Designing an antibody Fv against a Paenibacillus DUF7660 protein

The target is a DUF7660 family protein from an unclassified Paenibacillus, possibly just one domain of it. Its site combines helical surface with loops and the end of the chain, and mixes acidic, polar and aromatic side chains.

Target sequence: MGKPNDLIDHIKTKEDFIQFVSLLRDNLAHKPEEWENRALADYFDAIESWMQDMDGFYQNQNKETPADASWQLFASILMAAKYYE

Starting Fv: VH: QVQLVESGGGVVQPGRSLRLSCAASGFTFSSHSMHWVRQAPGKGLEWVALIKSDGSLKYYSDSVKGRFTISRDNSKNTLYLQLKSLRPDDTAVYYCVGPIRLPGKPKTYHWGQGTLVTVSS VL: DIQMTQSPSSLSASIGDRVTITCRASRHSSYLPNWYQHKPGRAPKLLIYETSRLHAGVPSRFSGSGSGTDFTFTISSLQPEDFATYYCQQRYPGQTAFGGGTKVDIK

Computed backbone of the complex, before any changes:
């Protein structure tokens, strides 16, 4: 449970991911104070940093990094990029 | 080679102001968040402030909020900390700190050598 | 502000001893903690990043472990040059926090 929201754990389909992105967009519009990375450049930097660090994140939960891309993995990256440095 | 060089520290009386500077080189300054961290004599490290890459978003510890202002000039590769309404417990070495990613390496904190601010009557 | 509780605040140990320092975060973070060595008159030196990863040039006697909110830093065989104060550091959205430090004195 390293994610702030259990919603990510339930993402399985493209449709689930589309809904997640909509919720994330609404979150930025209505709760911008939760976003450290509001500039597009900072958001992409956060994606890169999270992707480079994620092995440690999964290891900390006694899990392996997912071997394949998935809608759930994409969602977890986008959520982390909201605030990751 | 990443270099962060602080300046502007000194001895001042309570209630006075100072401006600290940090000259950055060896990385793309405008692409990185920057921090100030301080250490009071005989005390541990205390985070002070954070500024995002374009300077548009700033965060402060509760101990300095409303008195200190972090800023940056990306055209000069320089980070600033304006210290106002100084108190004796602001006496510390102030460090410029950057979470810097070098090619092929993880993003880690790089530290300057610090600049001393002493606030005494 | 988030709290990092580091213990012990100080210790004395002999050369060759195993030294263990703990750090407990007041909240879970998506970040992984770092550990620093700090000697008087110098900038803090990064030893361990992302809980357990050794920074370049750091001797293998230094290690880190932990998960969730509880983290451990270990020196497996204390050397004379390890006299210093050690800090954990944890990043959070909009802030970072340091532990209170552990001063290691060599007998």
């Amino acid at each position: 449970m390293g994610k702030p929201n259990d919603l990510i754990d339930h993402i399985k389909t493209k449709e689930d991911f589309i809904q997640f992105v909509s919720l994330l967009r609404d979150n930025l519009a209505h709760k911008p104070e939760e976003w450290e990375n509001r500039a597009l450049a900072d958001y992409f930097d956060a994606i890169e940093s999270w992707m480079q660090d994620m092995d440690g994140f999964y290891q900390n939960q006694n899990k392996e990094t997912p071997a394949d891309a998935s809608w759930q993995l994409f969602a977890s990256i986008l959520m982390a990029a909201k605030y990751y440095e | 080679q990443v270099q962060l060089v602080e300046s502007g520290g000194g001895v001042v009386q309570p209630g006075r102001s100072l401006r600290l500077s940090c000259a950055a080189s060896g990385f793309t300054f405008s692409s990185h968040s920057m921090h100030w961290v301080r250490q009071a004599p005989g005390k541990g490290l205390e985070w002070v402030a954070l500024i995002k890459s374009d300077g548009s978003l700033k965060y402060y510890s509760d101990s300095v909020k409303g008195r200190f202002t972090i800023s940056r000039d990306n055209s000069k590769n320089t980070l600033y900390l304006q210290l106002k309404s100084l108190r004796p417990d602001d006496t510390a070495v102030y460090y410029c700190v950057g979470p810097i990613r070098l090619p092929g390496k993880p993003k880690t904190y790089h530290w300057g050598q610090g600049t001393l601010v002493t606030v005494s009557s | 502000d988030i709290q990092m509780t580091q213990s012990p605040s100080s210790l004395s140990a002999s050369i060759g001893d195993r030294v263990t320092i703990t750090c407990r975060a007041s909240r879970h973070s998506s970040y992984l903690p770092n550990w620093y060595q700090h000697k008087p008159g110098r900038a803090p030196k990064l030893l361990i990043y992302e809980t357990s990863r050794l920074h370049a040039g750091v001797p293998s006697r230094f290690s880190g472990s932990g998960s969730g909110t509880d983290f451990t830093f270990t020196i497996s065989s204390l050397q004379p040059e390890d006299f210093a104060t050690y800090y954990c550091q944890q990043r959070y959205p909009g802030q970072t926090a340091f532990g209170g430090g552990t001063k290691v004195d060599i007998k």

Binder residues are marked HC (heavy chain) or LC (light chain), and unmarked residues belong to the target. Numbering is sequential along each chain, not by an antibody scheme. Every structure and binding effect here is computed, not measured. Each design is made from the running best and compared with it.

1. HC K52, in CDR-H2, forms a salt bridge with E36 and a hydrogen bond with N37. Is the Fv predicted to bind better with HC K52H? No, far worse. The model finds no reliable binding mode. Histidine is shorter than lysine and mostly uncharged, so it probably cannot sustain the salt bridge. The starting design stays.

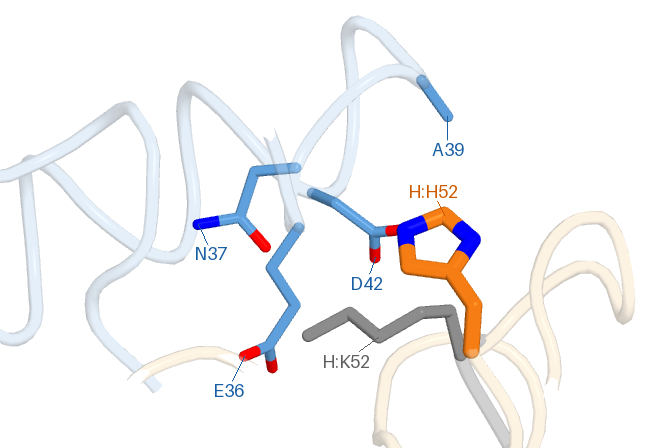
HC K52H near E36, N37, A39 and D42, with the old side chain gray, the new one orange and target residues blue. Dashes in these pictures mark polar contacts in a single prediction; some don't hold up in repeat predictions, and the text doesn't count them.

2. HC L57, also in CDR-H2, rests against E36 and R38. Would HC L57N be expected to help or hurt the interaction? Help. Asparagine hydrogen-bonds to R38 and the backbone of W35 and E36, while HC K52 gains contact with D42. A neutral amide seems to suit this polar loop, offering bonds that leucine's side chain cannot make. This design becomes the running best.

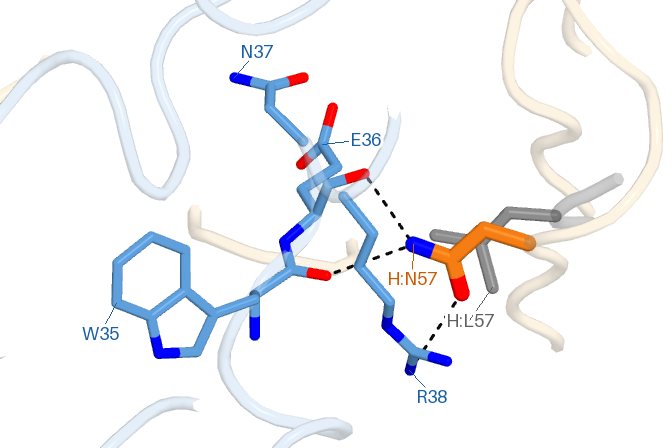
HC L57N beside W35, E36, N37 and R38.

3. HC K52 now lies against D42 as well as bonding to E36 and N37. Is HC K52R predicted to be affinity-enhancing, affinity-reducing or neutral? Strongly affinity-reducing. No convincing complex emerges, although the positive charge is preserved. Arginine's broader tip may fit poorly in this design, but the contacts do not explain the result. Lysine stays.

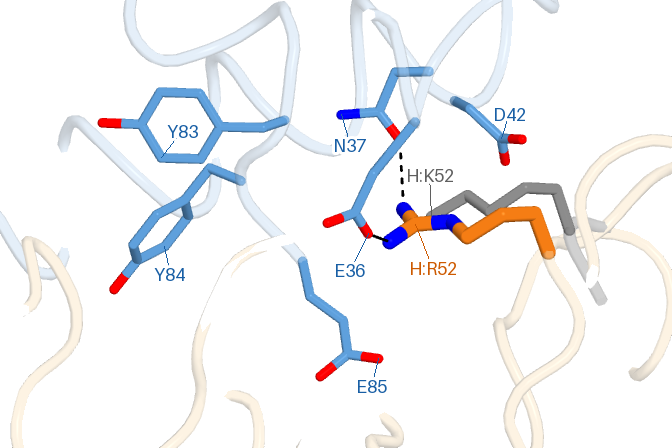
HC K52R with E36, N37, D42, Y83, Y84 and E85.

4. LC R91, in CDR-L3, forms salt bridges with both E36 and E85. Does LC R91D improve modelled binding? No, it is much worse. The Fv can no longer be placed with confidence. Aspartate puts a negative charge between two glutamates, probably turning attraction into repulsion. The substitution is dropped.

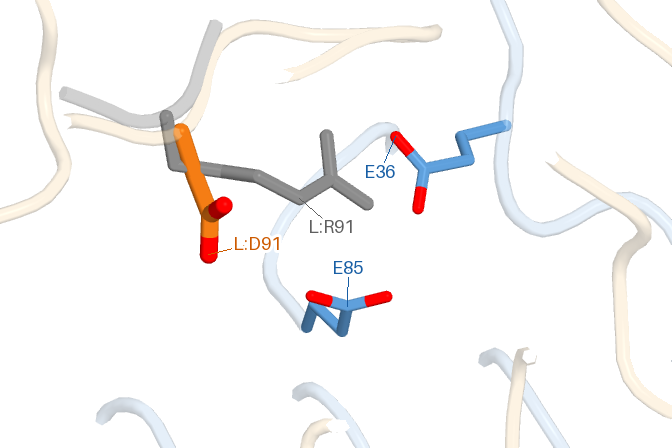
LC R91D near E36 and E85.

5. HC P99, in CDR-H3, sits against E85. Would HC P99H help or hurt predicted binding? It hurts badly. The model settles on no dependable arrangement. The rigid, largely neutral ring may crowd E85 without offering much attraction, though that is only an inference. Proline remains.

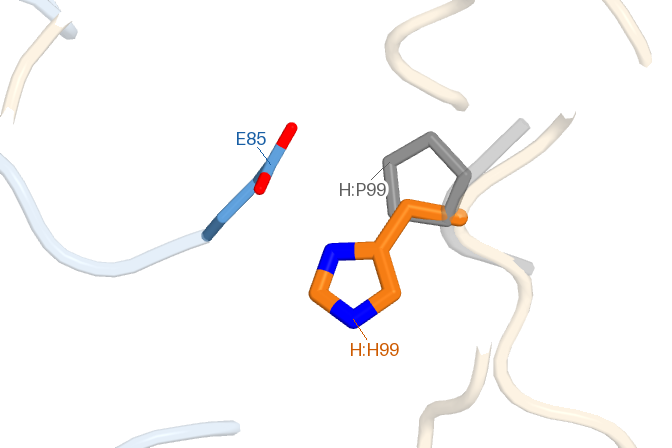
HC P99H next to E85.

6. HC S33, in CDR-H1, grazes E85. LC Y31, in CDR-L1, lies along Y83, Y84 and E85 and bonds to the backbone there, while LC R91 bridges E36 and E85. Do HC S33D, LC Y31V and LC R91F together raise, lower or preserve predicted affinity? They lower it sharply. No credible complex forms. Adding an acid near E85 while removing an aromatic contact and a positive charge could all matter, and this design cannot separate them. None is kept.

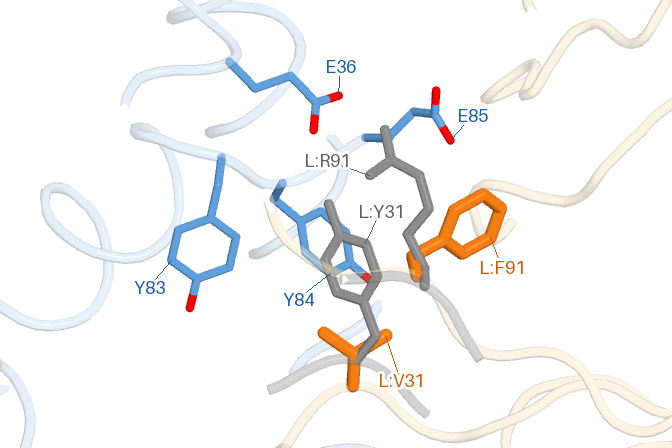
LC Y31V and LC R91F with E36, Y83, Y84 and E85.

7. HC K107, in CDR-H3, forms a salt bridge with D45, hydrogen-bonds to S49 and contacts E85. Is binding expected to improve with HC K107H? No, it is far worse. The binding mode becomes uncertain. Histidine probably lacks the reach and steady charge to serve this acidic patch. The running best is unchanged.

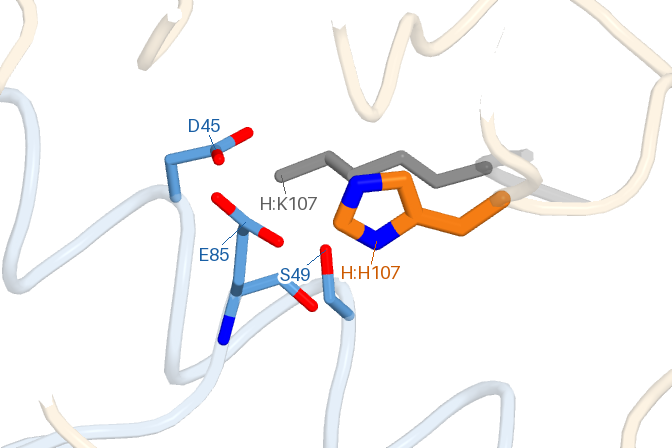
HC K107H near D45, S49 and E85.

8. HC P99 meets E85 without any hydrogen bond. Would HC P99K help or hurt in the model? Help. Lysine keeps the contact and bonds to the E85 backbone. HC S33 gains a hydrogen bond to E85, although HC R101 no longer nestles against S49. A flexible, positive side chain plausibly suits these acidic surroundings better than proline or histidine. This is the new running best.

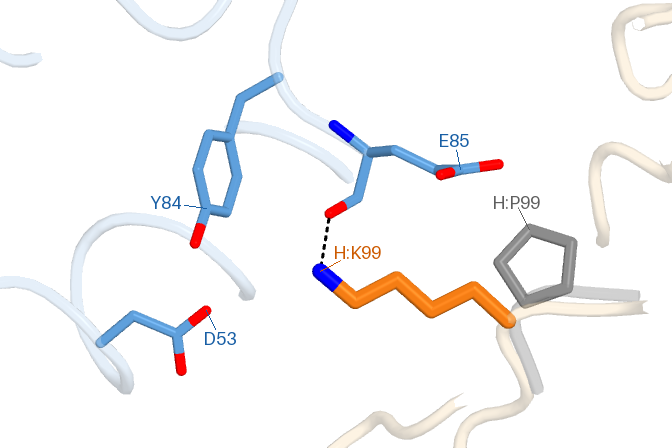
HC P99K with D53, Y84 and E85.

9. HC S33 now bonds to E85, HC L50 in CDR-H2 leans on E36, and HC N57 bonds to the backbone of W35 and E36. How would HC S33D, HC L50P and HC N57D together be classed for predicted affinity? As strongly reducing. The model yields no trustworthy complex. The new acids may repel nearby glutamates, and proline may distort the binder's backbone, but no single cause is isolated. All three are discarded.

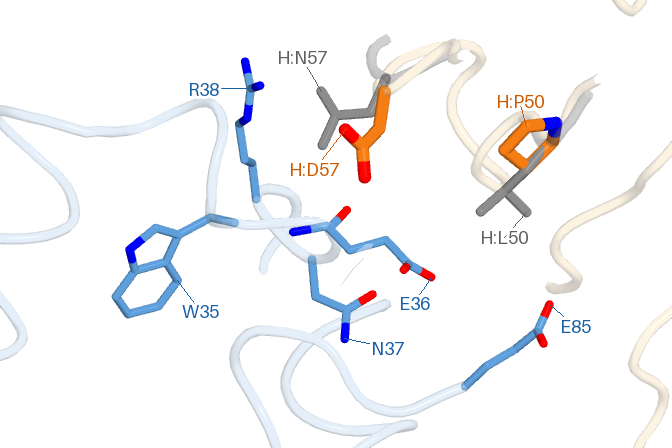
HC N57D and HC L50P with W35, E36, N37, R38 and E85.

10. HC R101, in CDR-H3, forms salt bridges with D45 and E48 and hydrogen-bonds to S49. Is the Fv computed to bind better with HC R101H? No, worse. Histidine still touches and hydrogen-bonds to E48, but both salt bridges vanish, as does the bond from HC S33 to E85. A new bridge between HC K99 and D53 evidently does not compensate. Arginine's charged, forked tip seems better suited to spanning two acids, and it stays.

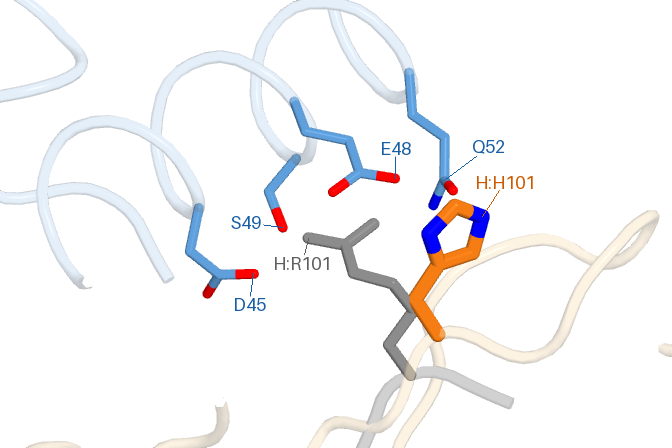
HC R101H beside D45, E48, S49 and Q52.

11. HC N57 lies against R38 while bonding to the backbone of W35 and E36. Should HC N57K be expected to help or hurt? Hurt. Lysine still touches R38, but it loses the backbone bonds and brings two positive charges together. Even on an acidic target, the immediate neighbor appears to decide whether a charge is welcome. Asparagine is retained.

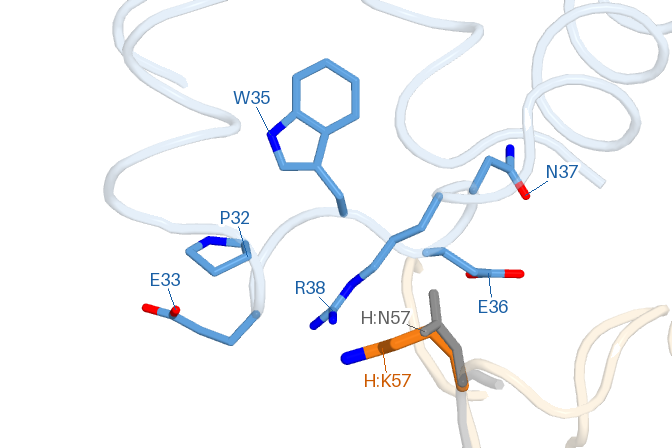
HC N57K with P32, E33, W35, E36, N37 and R38.

12. HC L50 rests against E36. Is HC L50T predicted to enhance affinity, reduce it or leave it alone? Reduce it. Threonine makes no lasting target contact, and HC S33 and HC Y109 lose interactions with E85. Leucine's bulk probably fills space and steadies its neighbors, so it remains.

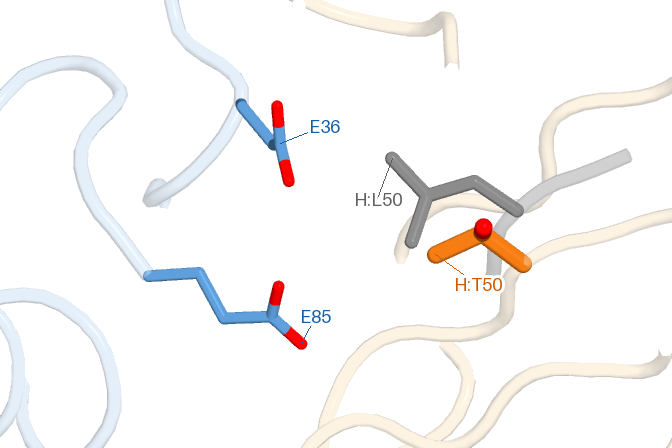
HC L50T near E36 and E85.

13. HC K99 bonds to the E85 backbone, HC K107 pairs with D45, and LC Y31 lies against Y83 and Y84. Does predicted binding improve with HC K99R, HC K107G and LC Y31G? No, it is much worse. Arginine bonds to S49 and the E85 backbone, but HC G107 has no stable contact and LC G31 only brushes D53 and Y84. HC S33 and HC Y109 also lose interactions with E85. Removing two large side chains is the likeliest cause, though their effects cannot be separated from the arginine's. The set is dropped.

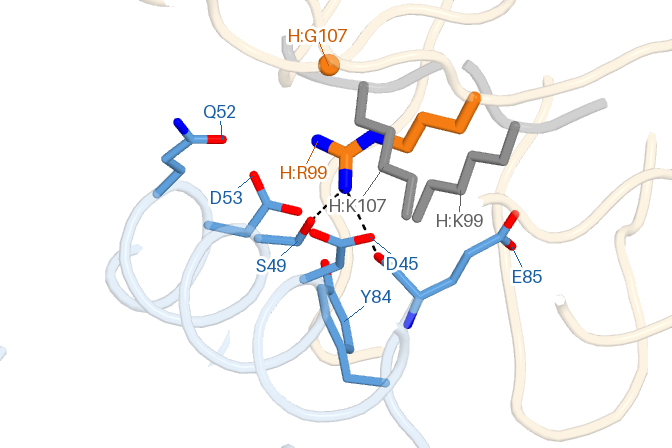
HC K99R and HC K107G with D45, S49, Q52, D53, Y84 and E85.

14. LC R53, in CDR-L2, only skims Q52, D53, D55 and G56. Would LC R53I help or hurt the modelled interaction? Neither, really. Isoleucine makes no consistent contact, and the arginine probably contributed little from the rim of the interface. The running best stands.

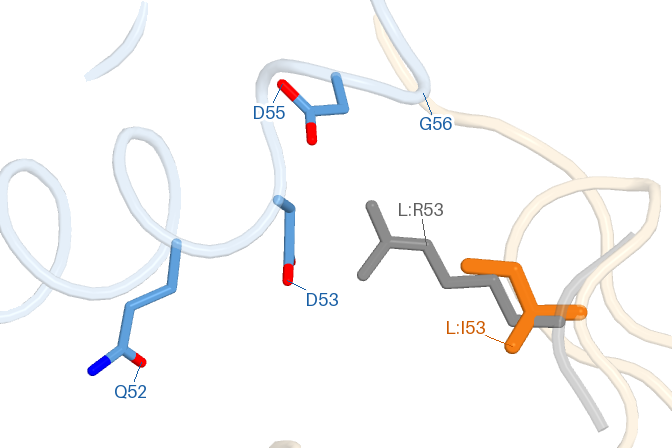
LC R53I near Q52, D53, D55 and G56.

15. HC K52 bonds to E36 and N37, HC D54 in CDR-H2 sits near the like-charged D42, and LC S30 in CDR-L1 hydrogen-bonds to Y83. Are HC K52R, HC D54N and LC S30F together predicted to be affinity-enhancing, affinity-reducing or neutral? Affinity-enhancing. Phenylalanine settles among W50, F57, S76, M79, A80 and Y83, with its backbone bonding to W50 and Y83. Arginine keeps the bonds to E36 and N37 and reaches the backbone of Y83 and Y84, while asparagine removes the negative charge near D42. Hydrophobic burial and reduced repulsion are plausible gains, but neither is isolated. HC K52R fared far worse alone in design 3, so its effect apparently depends on context. All three are carried forward.

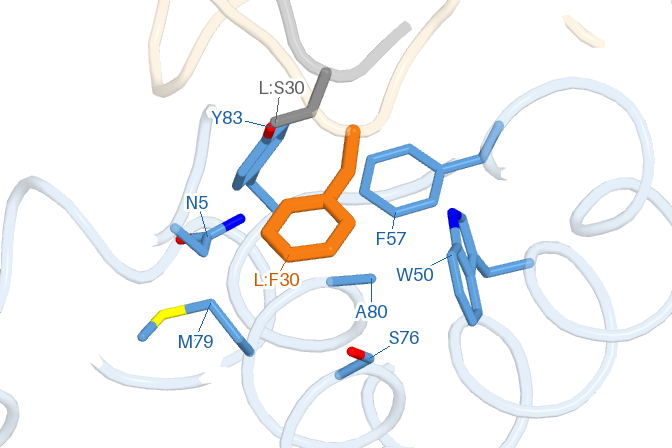
LC S30F with N5, W50, F57, S76, M79, A80 and Y83.

The overall best carries HC K52R, HC D54N, HC L57N, HC P99K and LC S30F. It is predicted to bind far better than the start, with a confidently modelled interface.

Final Fv: VH: QVQLVESGGGVVQPGRSLRLSCAASGFTFSSHSMHWVRQAPGKGLEWVALIRSNGSNKYYSDSVKGRFTISRDNSKNTLYLQLKSLRPDDTAVYYCVGKIRLPGKPKTYHWGQGTLVTVSS VL: DIQMTQSPSSLSASIGDRVTITCRASRHSFYLPNWYQHKPGRAPKLLIYETSRLHAGVPSRFSGSGSGTDFTFTISSLQPEDFATYYCQQRYPGQTAFGGGTKVDIK

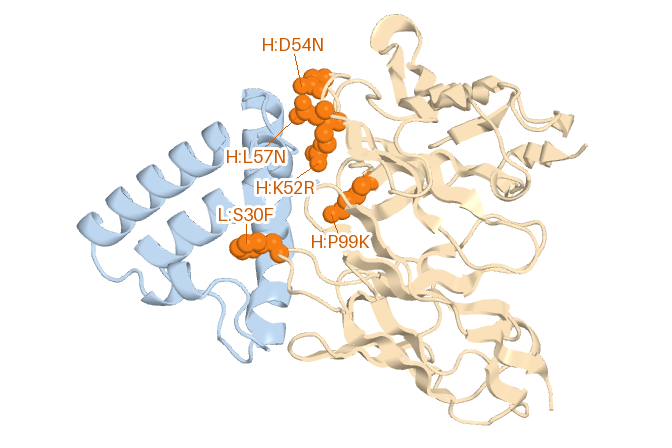
The whole final complex, with the target pale blue, the binder pale orange and side chains that differ from the start as orange spheres.

The predictions favor long, positive side chains facing the target's acids: HC R52 and LC R91 at E36 and E85, HC K99 beside E85, and HC R101 and HC K107 at the helix bearing D45, E48 and S49. The loop from W35 to R38 prefers a neutral hydrogen-bonding group at HC 57 and leucine's bulk at HC 50. The best design also has LC Y31 along the chain's end, LC F30 in the hydrophobic patch around W50 and F57, and neutral HC N54 near D42, though none was tested alone. The same predictions argue against histidine in place of the salt-bridging residues or at HC 99, acids near E36 and E85, a positive charge beside R38, and shrinking side chains at the center of the interface.